Interviewer: What is the starting design, and how does it sit? Here are the sequences.

The target, an AraC-type DNA-binding protein from Paenibacillus, possibly a single domain: MEIPYAEGINVESVSLYVGVNRTHFTKQFSKAYGITPVQYIQQLKMGEAKRLLAQTGYTLSEIASSIGFPDLFSFSKAFKKNMGVAPKQYRSQLISGQRESND

The starting minibinder, 93 residues: SIPGVVKFVAKYLRSVLDQGGKIPREELKEFLAFVNLLVEVLRKRHMPTEVEKELRRLLEEMSSVLSRVIEKGGISEDDVRALYRIVERILAQ

Predicted structure:
């Protein structure tokens, strides 16, 4: 029974391992995708948020909840960090751009 | 794409299993944490496709097996077979 494994690592080994080897999956992922795994998850969530902002009438709070943010503030902060504008402003710009384009 | 990243996850796991499954506990925990984040994304997906539904189910199975491996501190032959089967099903999507 054996082998892959993970058994028997003591506290000292865990600390040393964390400093030296802990990112083999993360290294391969970052090489393939250009960003960390956690950053990739945030990009997936922000992409879903953009779709919901553009294609639904959901409130900002409903969007935040539907993609796993605990509240509107944390969602708005993450969205602004990733997109450069707050989600309310992003939705407003989509509406304004549509009106200017149609005019 | 979500199917693309789920296939990446499956290919990574297959390579670990093919090399005898030697993976330090903390790296396995980090990998499992990412698997669980993907499951959460898929669970909350608005209007998921049939492929996305199946990939979520397969990732949930993977998460369940890996969690037990971490809890018991080792991997059985049955666990290895289950993980290979899950990987094969993901890659077939």
């Amino acid at each position: 029974m054996e082998i892959p494994y993970a058994e028997g690592i003591n506290v000292e080994s865990v600390s040393l391992y964390v400093g030296v080897n802990r990112t083999h999956f993360t290294k391969q992922f970052s090489k393939a995708y250009g960003i960390t795994p956690v950053q990739y998850i945030q990009q997936l969530k922000m992409g879903e948020a953009k779709r919901l902002l553009a294609q639904t009438g959901y409130t900002l709070s409903e969007i935040a909840s539907s993609i796993g943010f605990p509240d509107l503030f944390s969602f708005s902060k993450a969205f602004k960090k990733n997109m450069g504008v707050a989600p309310k402003q992003y939705r407003s710009q989509l509406i304004s751009g549509q009106r200017e384009s149609n005019d | 794409s979500i199917p693309g990243v789920v296939k990446f996850v499956a290919k990574y796991l297959r390579s670990v299993l093919d090399q005898g499954g030697k993976i330090p506990r903390e790296e396995l925990k980090e990998f499992l944490a990412f698997v669980n984040l993907l499951v959460e994304v898929l669970r909350k997906r608005h209007m998921p496709t049939e492929v996305e539904k199946e990939l979520r189910r397969l990732l949930e199975e993977m998460s369940s097996v890996l969690s037990r491996v971490i809890e018991k501190g080792g991997i059985s032959e049955d666990d290895v077979r289950a993980l290979y089967r899950i990987v094969e099903r993901i890659l077939a999507q």

Designer: It lays two helices against a largely helical surface. From the first, binder F8 nestles among target F25, Q28, F29, A32 and Y33. From the second, binder F34 meets target F25, F29, P37 and I41. Just beyond, binder R45 forms a salt bridge with target E48. All structures and outcomes here are model predictions, and experiments might show otherwise.

Interviewer: Say whether I23M, R25K, E26D and L37Y together raise binding.

Designer: They don't; predicted binding falls. Binder residues 23 and 25 lose touch with target Y5, D26 grazes target T23, and the bulkier Y37 still meets target I41. The pose shifts, and no single swap can be blamed.

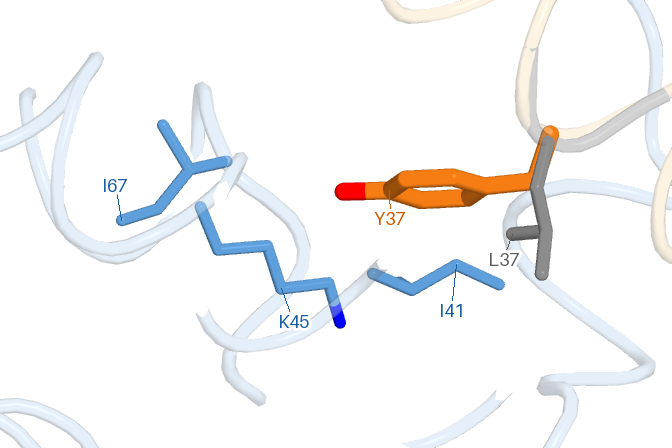
L37Y near target I41, K45 and I67, with the old binder overlaid on the new pose, the old side chain gray, the new orange and target residues blue. In every panel, a dashed line is a polar contact in that particular model; the discussion ignores those that don't recur across predictions.

Interviewer: What's the binding outcome of S1A, I2V, F34L and R45G?

Designer: A large predicted reduction, with no reliable pose. The swaps shorten binder I2, which lay against target L44, remove the F34 ring, and delete the charge that paired with target E48. Any of these could contribute.

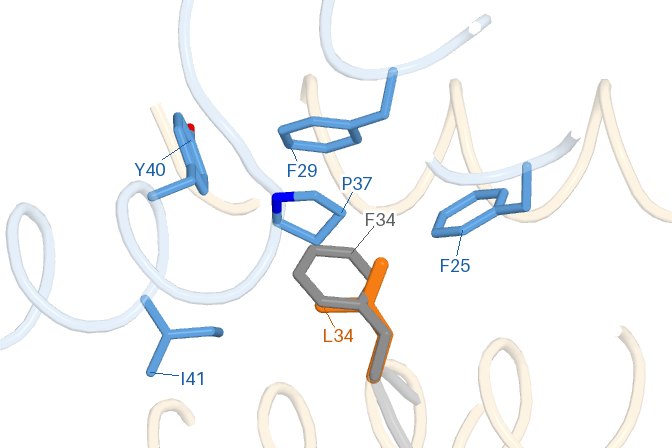
F34L, overlaid on the earlier pose, near target F25, F29, P37 and I41.

Interviewer: How does F8S fare against the best design so far?

Designer: Far worse, in the prediction. Serine hydrogen-bonds to target Y33 but gives up target F25, Q28, F29 and A32. A small polar group apparently cannot replace a ring filling that aromatic patch.

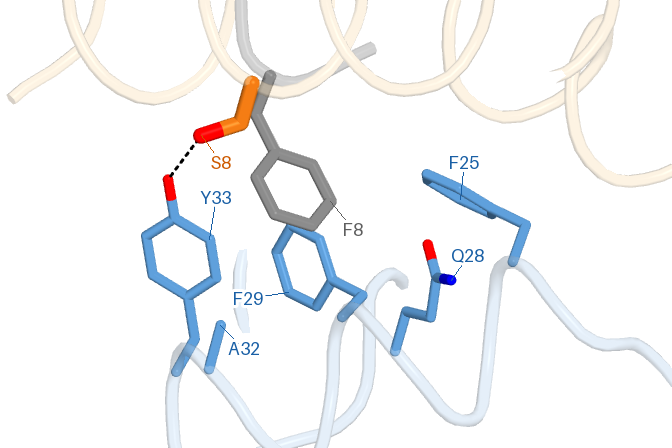
F8S among target F25, Q28, F29, A32 and Y33.

Interviewer: Claim: the candidate with F31M, F34M, L37S and K72R binds about as well as the best design so far. True or false?

Designer: True, as modelled. Binder M31 keeps target F25, and M34 keeps all the old ring's partners, so a flexible hydrophobic chain seems acceptable here. Binder S37 still reaches target I41, while position 72 stays off the interface.

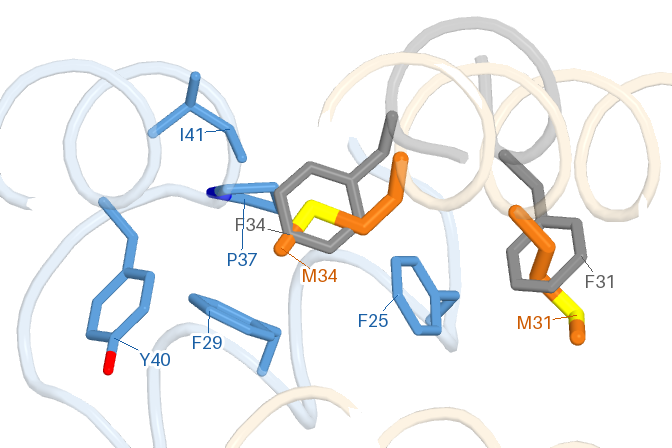
F34M and F31M beside target F25, F29, P37 and I41.

Interviewer: Say whether L37V alone raises binding.

Designer: It doesn't; it lowers predicted binding. Valine still touches target I41, but the pose moves and binder K44 loses target I67. Size alone is a poor explanation, since the previous candidate tolerated serine. Valine's branching near the backbone may suit this helix less well.

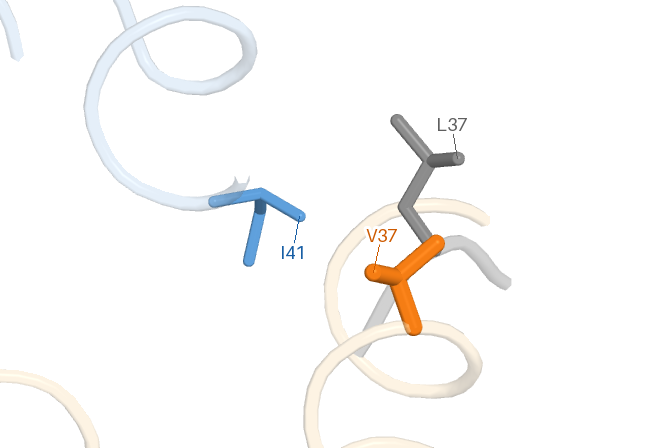
L37V next to target I41.

Interviewer: What does H46P do to binding?

Designer: A reduction is predicted. Proline keeps the contacts with target L52 and Y58, but the binder's backbone hydrogen bonds to target E48 and R51 disappear. Proline lacks an amide hydrogen and restricts the backbone, which probably spoils this loop's fit.

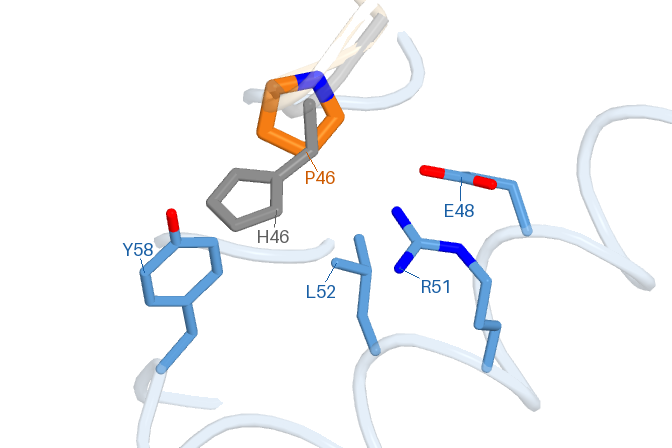
H46P near target E48, R51, L52 and Y58.

Interviewer: How does the candidate with I23L, P24S, F31Y and V41I compare?

Designer: About equally, by prediction. Binder Y31 retains target F25, and the isoleucine at binder position 41 retains target I41 and L44. Binder S24 loses target Y17. Binder E27 lets go of target H24 and F25 while binder Y12 gains hydrogen bonds to them, perhaps compensating.

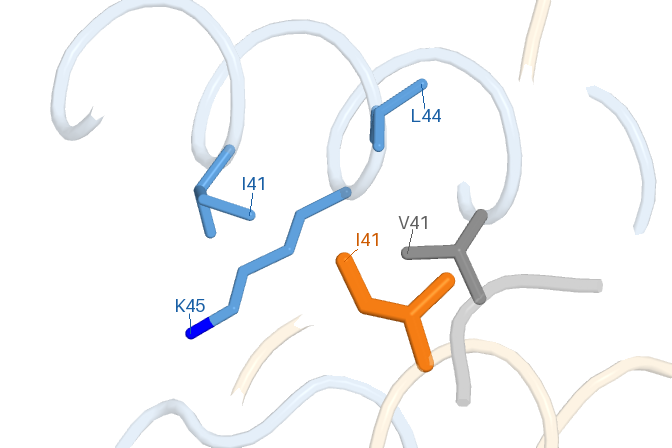
Binder V41I facing target I41, L44 and K45.

Interviewer: True or false: E30W leaves binding about the same.

Designer: False; it is predicted to bind worse. The glutamate only brushed target T23 and T26. Tryptophan rests against T23, but the pose shifts and binder E27 loses its hydrogen bond to the target F25 backbone. A bulky ring may be awkward beside these polar threonines.

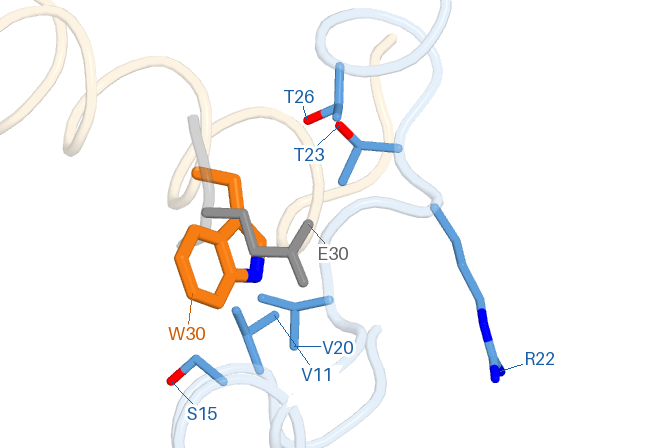
E30W near target R22, T23 and T26.

Interviewer: Does S1M raise binding?

Designer: It doesn't; computed binding is flat. The binder's hydrogen bond to target Y40 comes from the backbone, so it survives the new side chain.

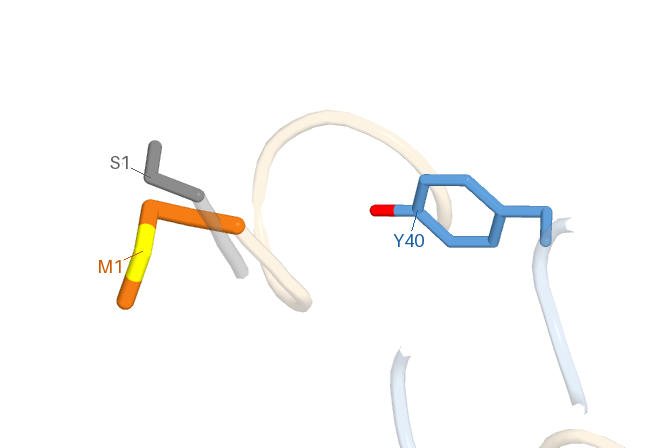
S1M beside target Y40.

Interviewer: What's the outcome of G20S, I23V, E27Q and F31R?

Designer: A steep predicted drop, and the model cannot place the binder with confidence. Binder G20 and I23 had only glancing contacts. F31R puts a charge where a ring met target F25, and E27Q neutralizes an acid beside target H24. Both are plausible causes, but neither is isolated.

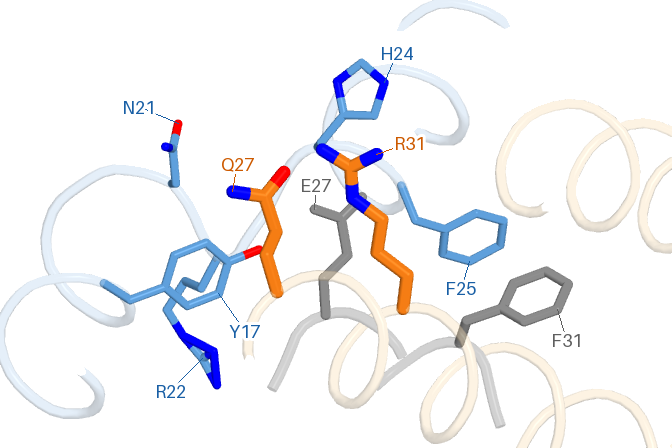
E27Q and F31R, overlaid on the earlier pose, near target R22, H24 and F25.

Interviewer: Briefly, how does P24D fare?

Designer: About the same in the model. The binder's proline lay against target Y17, and aspartate finds no lasting partner, so that contact looks dispensable.

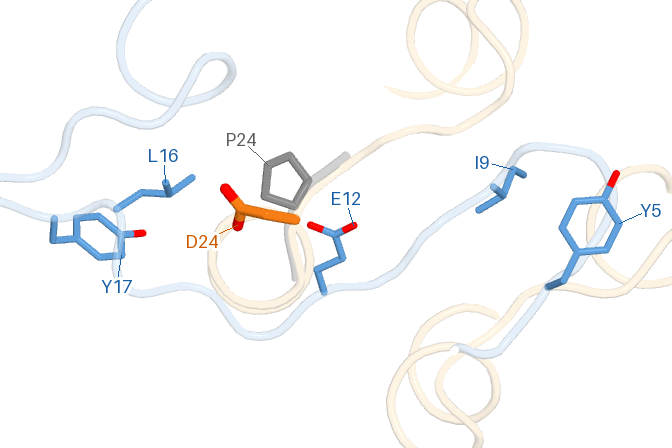
P24D near target Y5, L16 and Y17.

Interviewer: Claim: E27K binds about as well as the best design so far. True or false?

Designer: False; predicted binding is weaker. Lysine stays against target H24 but loses the hydrogen bond to the target F25 backbone, which glutamate can accept and lysine cannot. That may be only part of the reason, since an earlier candidate lost this bond and held level.

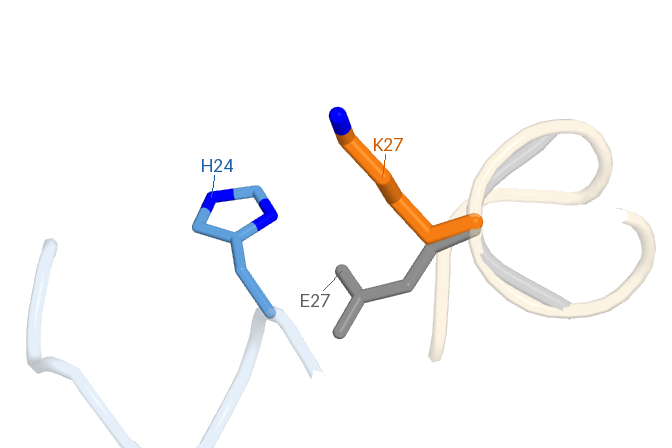
E27K beside target H24, with the old binder overlaid on the new pose.

Interviewer: Say whether G4D raises binding.

Designer: It doesn't; the prediction is level. Aspartate, like glycine, only skims target Y33, so the added charge seems to have little to act on.

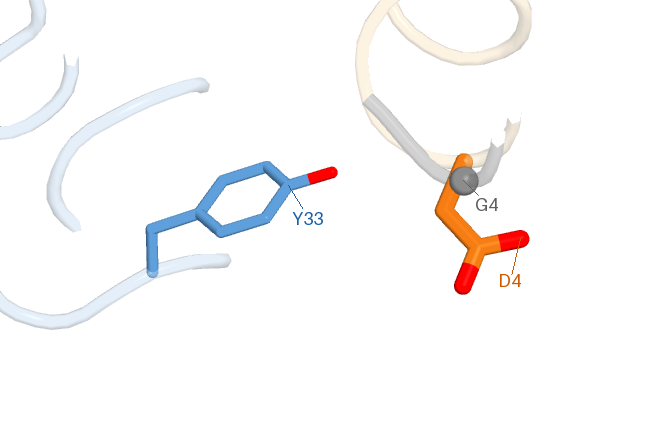
G4D next to target Y33.

Interviewer: What's the binding outcome of E40D?

Designer: A predicted improvement, and this candidate replaces the start as the best design so far. Neither acid at binder position 40 holds a steady contact with the target. The pose shifts, but the contacts don't explain the gain.

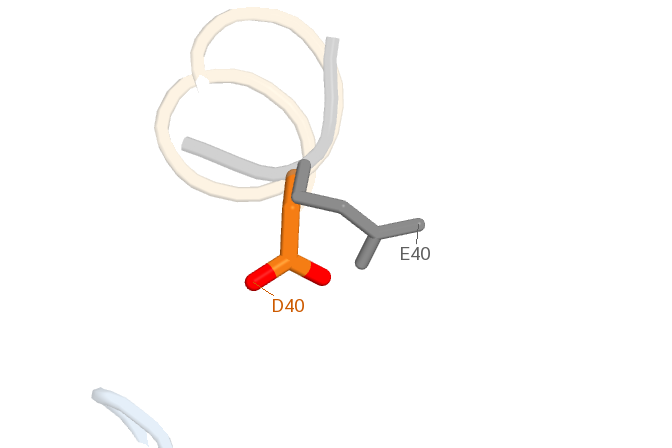
E40D, with no target residue close enough to be drawn.

Interviewer: With E40D carried forward, how do V5P, E30D, F31I and K44R fare?

Designer: Better, as predicted, and all four are kept. Binder R44 retains the lysine's contacts with target S66 and I67, reaches G68, and hydrogen-bonds to the S65 backbone, a role suited to arginine's broad donor group. Binder D30 moves its hydrogen bond from target T26 to T23, and binder I31 keeps target F25.

Binder P5 holds target F29 and Y40 but drops Y33, which now hydrogen-bonds to the binder G4 backbone. In the shifted pose, binder V9 also meets target F25, and binder Y12 hydrogen-bonds to target H24. The credit belongs to the set.

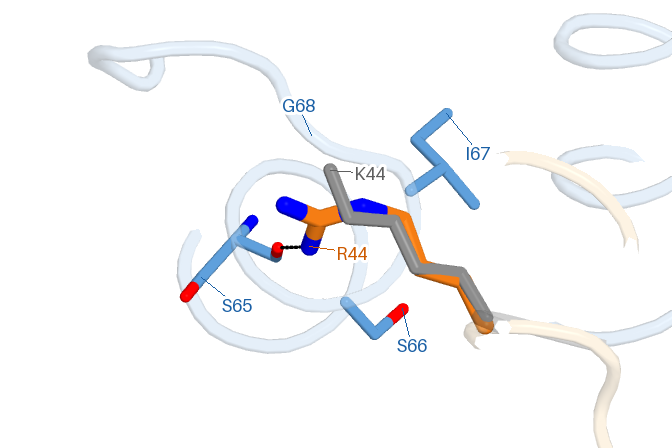
K44R beside target S65, S66, I67 and G68, with the old binder overlaid on the new pose.

Interviewer: True or false: adding P5V, F34Y, L37I and R44K leaves binding about equal.

Designer: False; it is predicted to be far worse, with no dependable pose. P5V and R44K restore starting residues, giving up the arginine's bond to target S65. F34Y brings a hydroxyl to a hydrophobic patch, and L37I branches near the backbone, as valine did. I suspect those two, though their effects can't be separated.

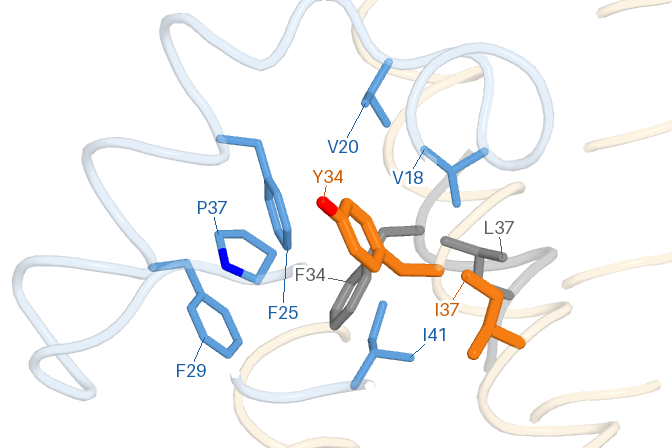
F34Y and L37I near target F25, F29, P37 and I41.

Interviewer: Which design is best overall?

Designer: The one carrying V5P, E30D, F31I, E40D and K44R. Its predicted binding is far better than the start's, and its modelled interface is confident.

Its sequence: SIPGPVKFVAKYLRSVLDQGGKIPREELKDILAFVNLLVDVLRRRHMPTEVEKELRRLLEEMSSVLSRVIEKGGISEDDVRALYRIVERILAQ

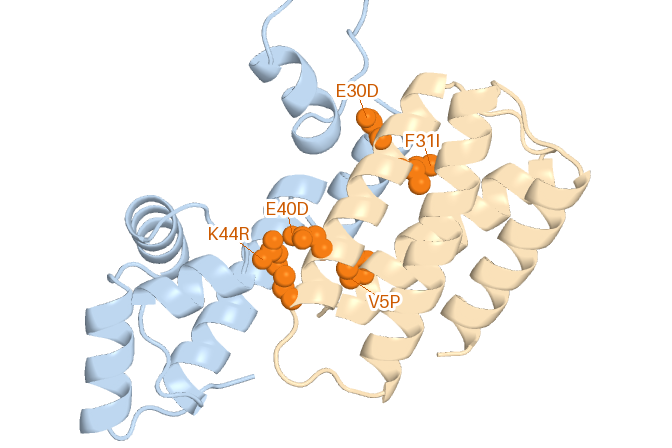
The whole final complex, with the target pale blue, the binder pale orange and side chains that differ from the start as orange spheres.

Interviewer: So what does this target want from a binder?

Designer: The predictions favor hydrophobic cover over target F25, F29, Y33 and I41. That means a ring at binder position 8, phenylalanine or possibly methionine at 34, and an uncharged, largely nonpolar side chain at 31, supported by binder L37, L38 and V41.

Around that core, they favor polar partners: binder Y12 and E27 by target H24 and F25, and binder D30 by target T23. At the far end, the best design sets binder R44 against the target S65 backbone and pairs binder R45 with target E48. Aspartate is preferred at binder 40 for unclear reasons, while binder positions 1, 4 and 24 tolerate the swaps tried.

On the binder, the predictions argue against serine at 8, lysine at 27, tryptophan at 30, valine at 37 and proline at 46. Arginine at 31, leucine or tyrosine at 34 and glycine at 45 also deserve caution, though they appear only alongside other swaps.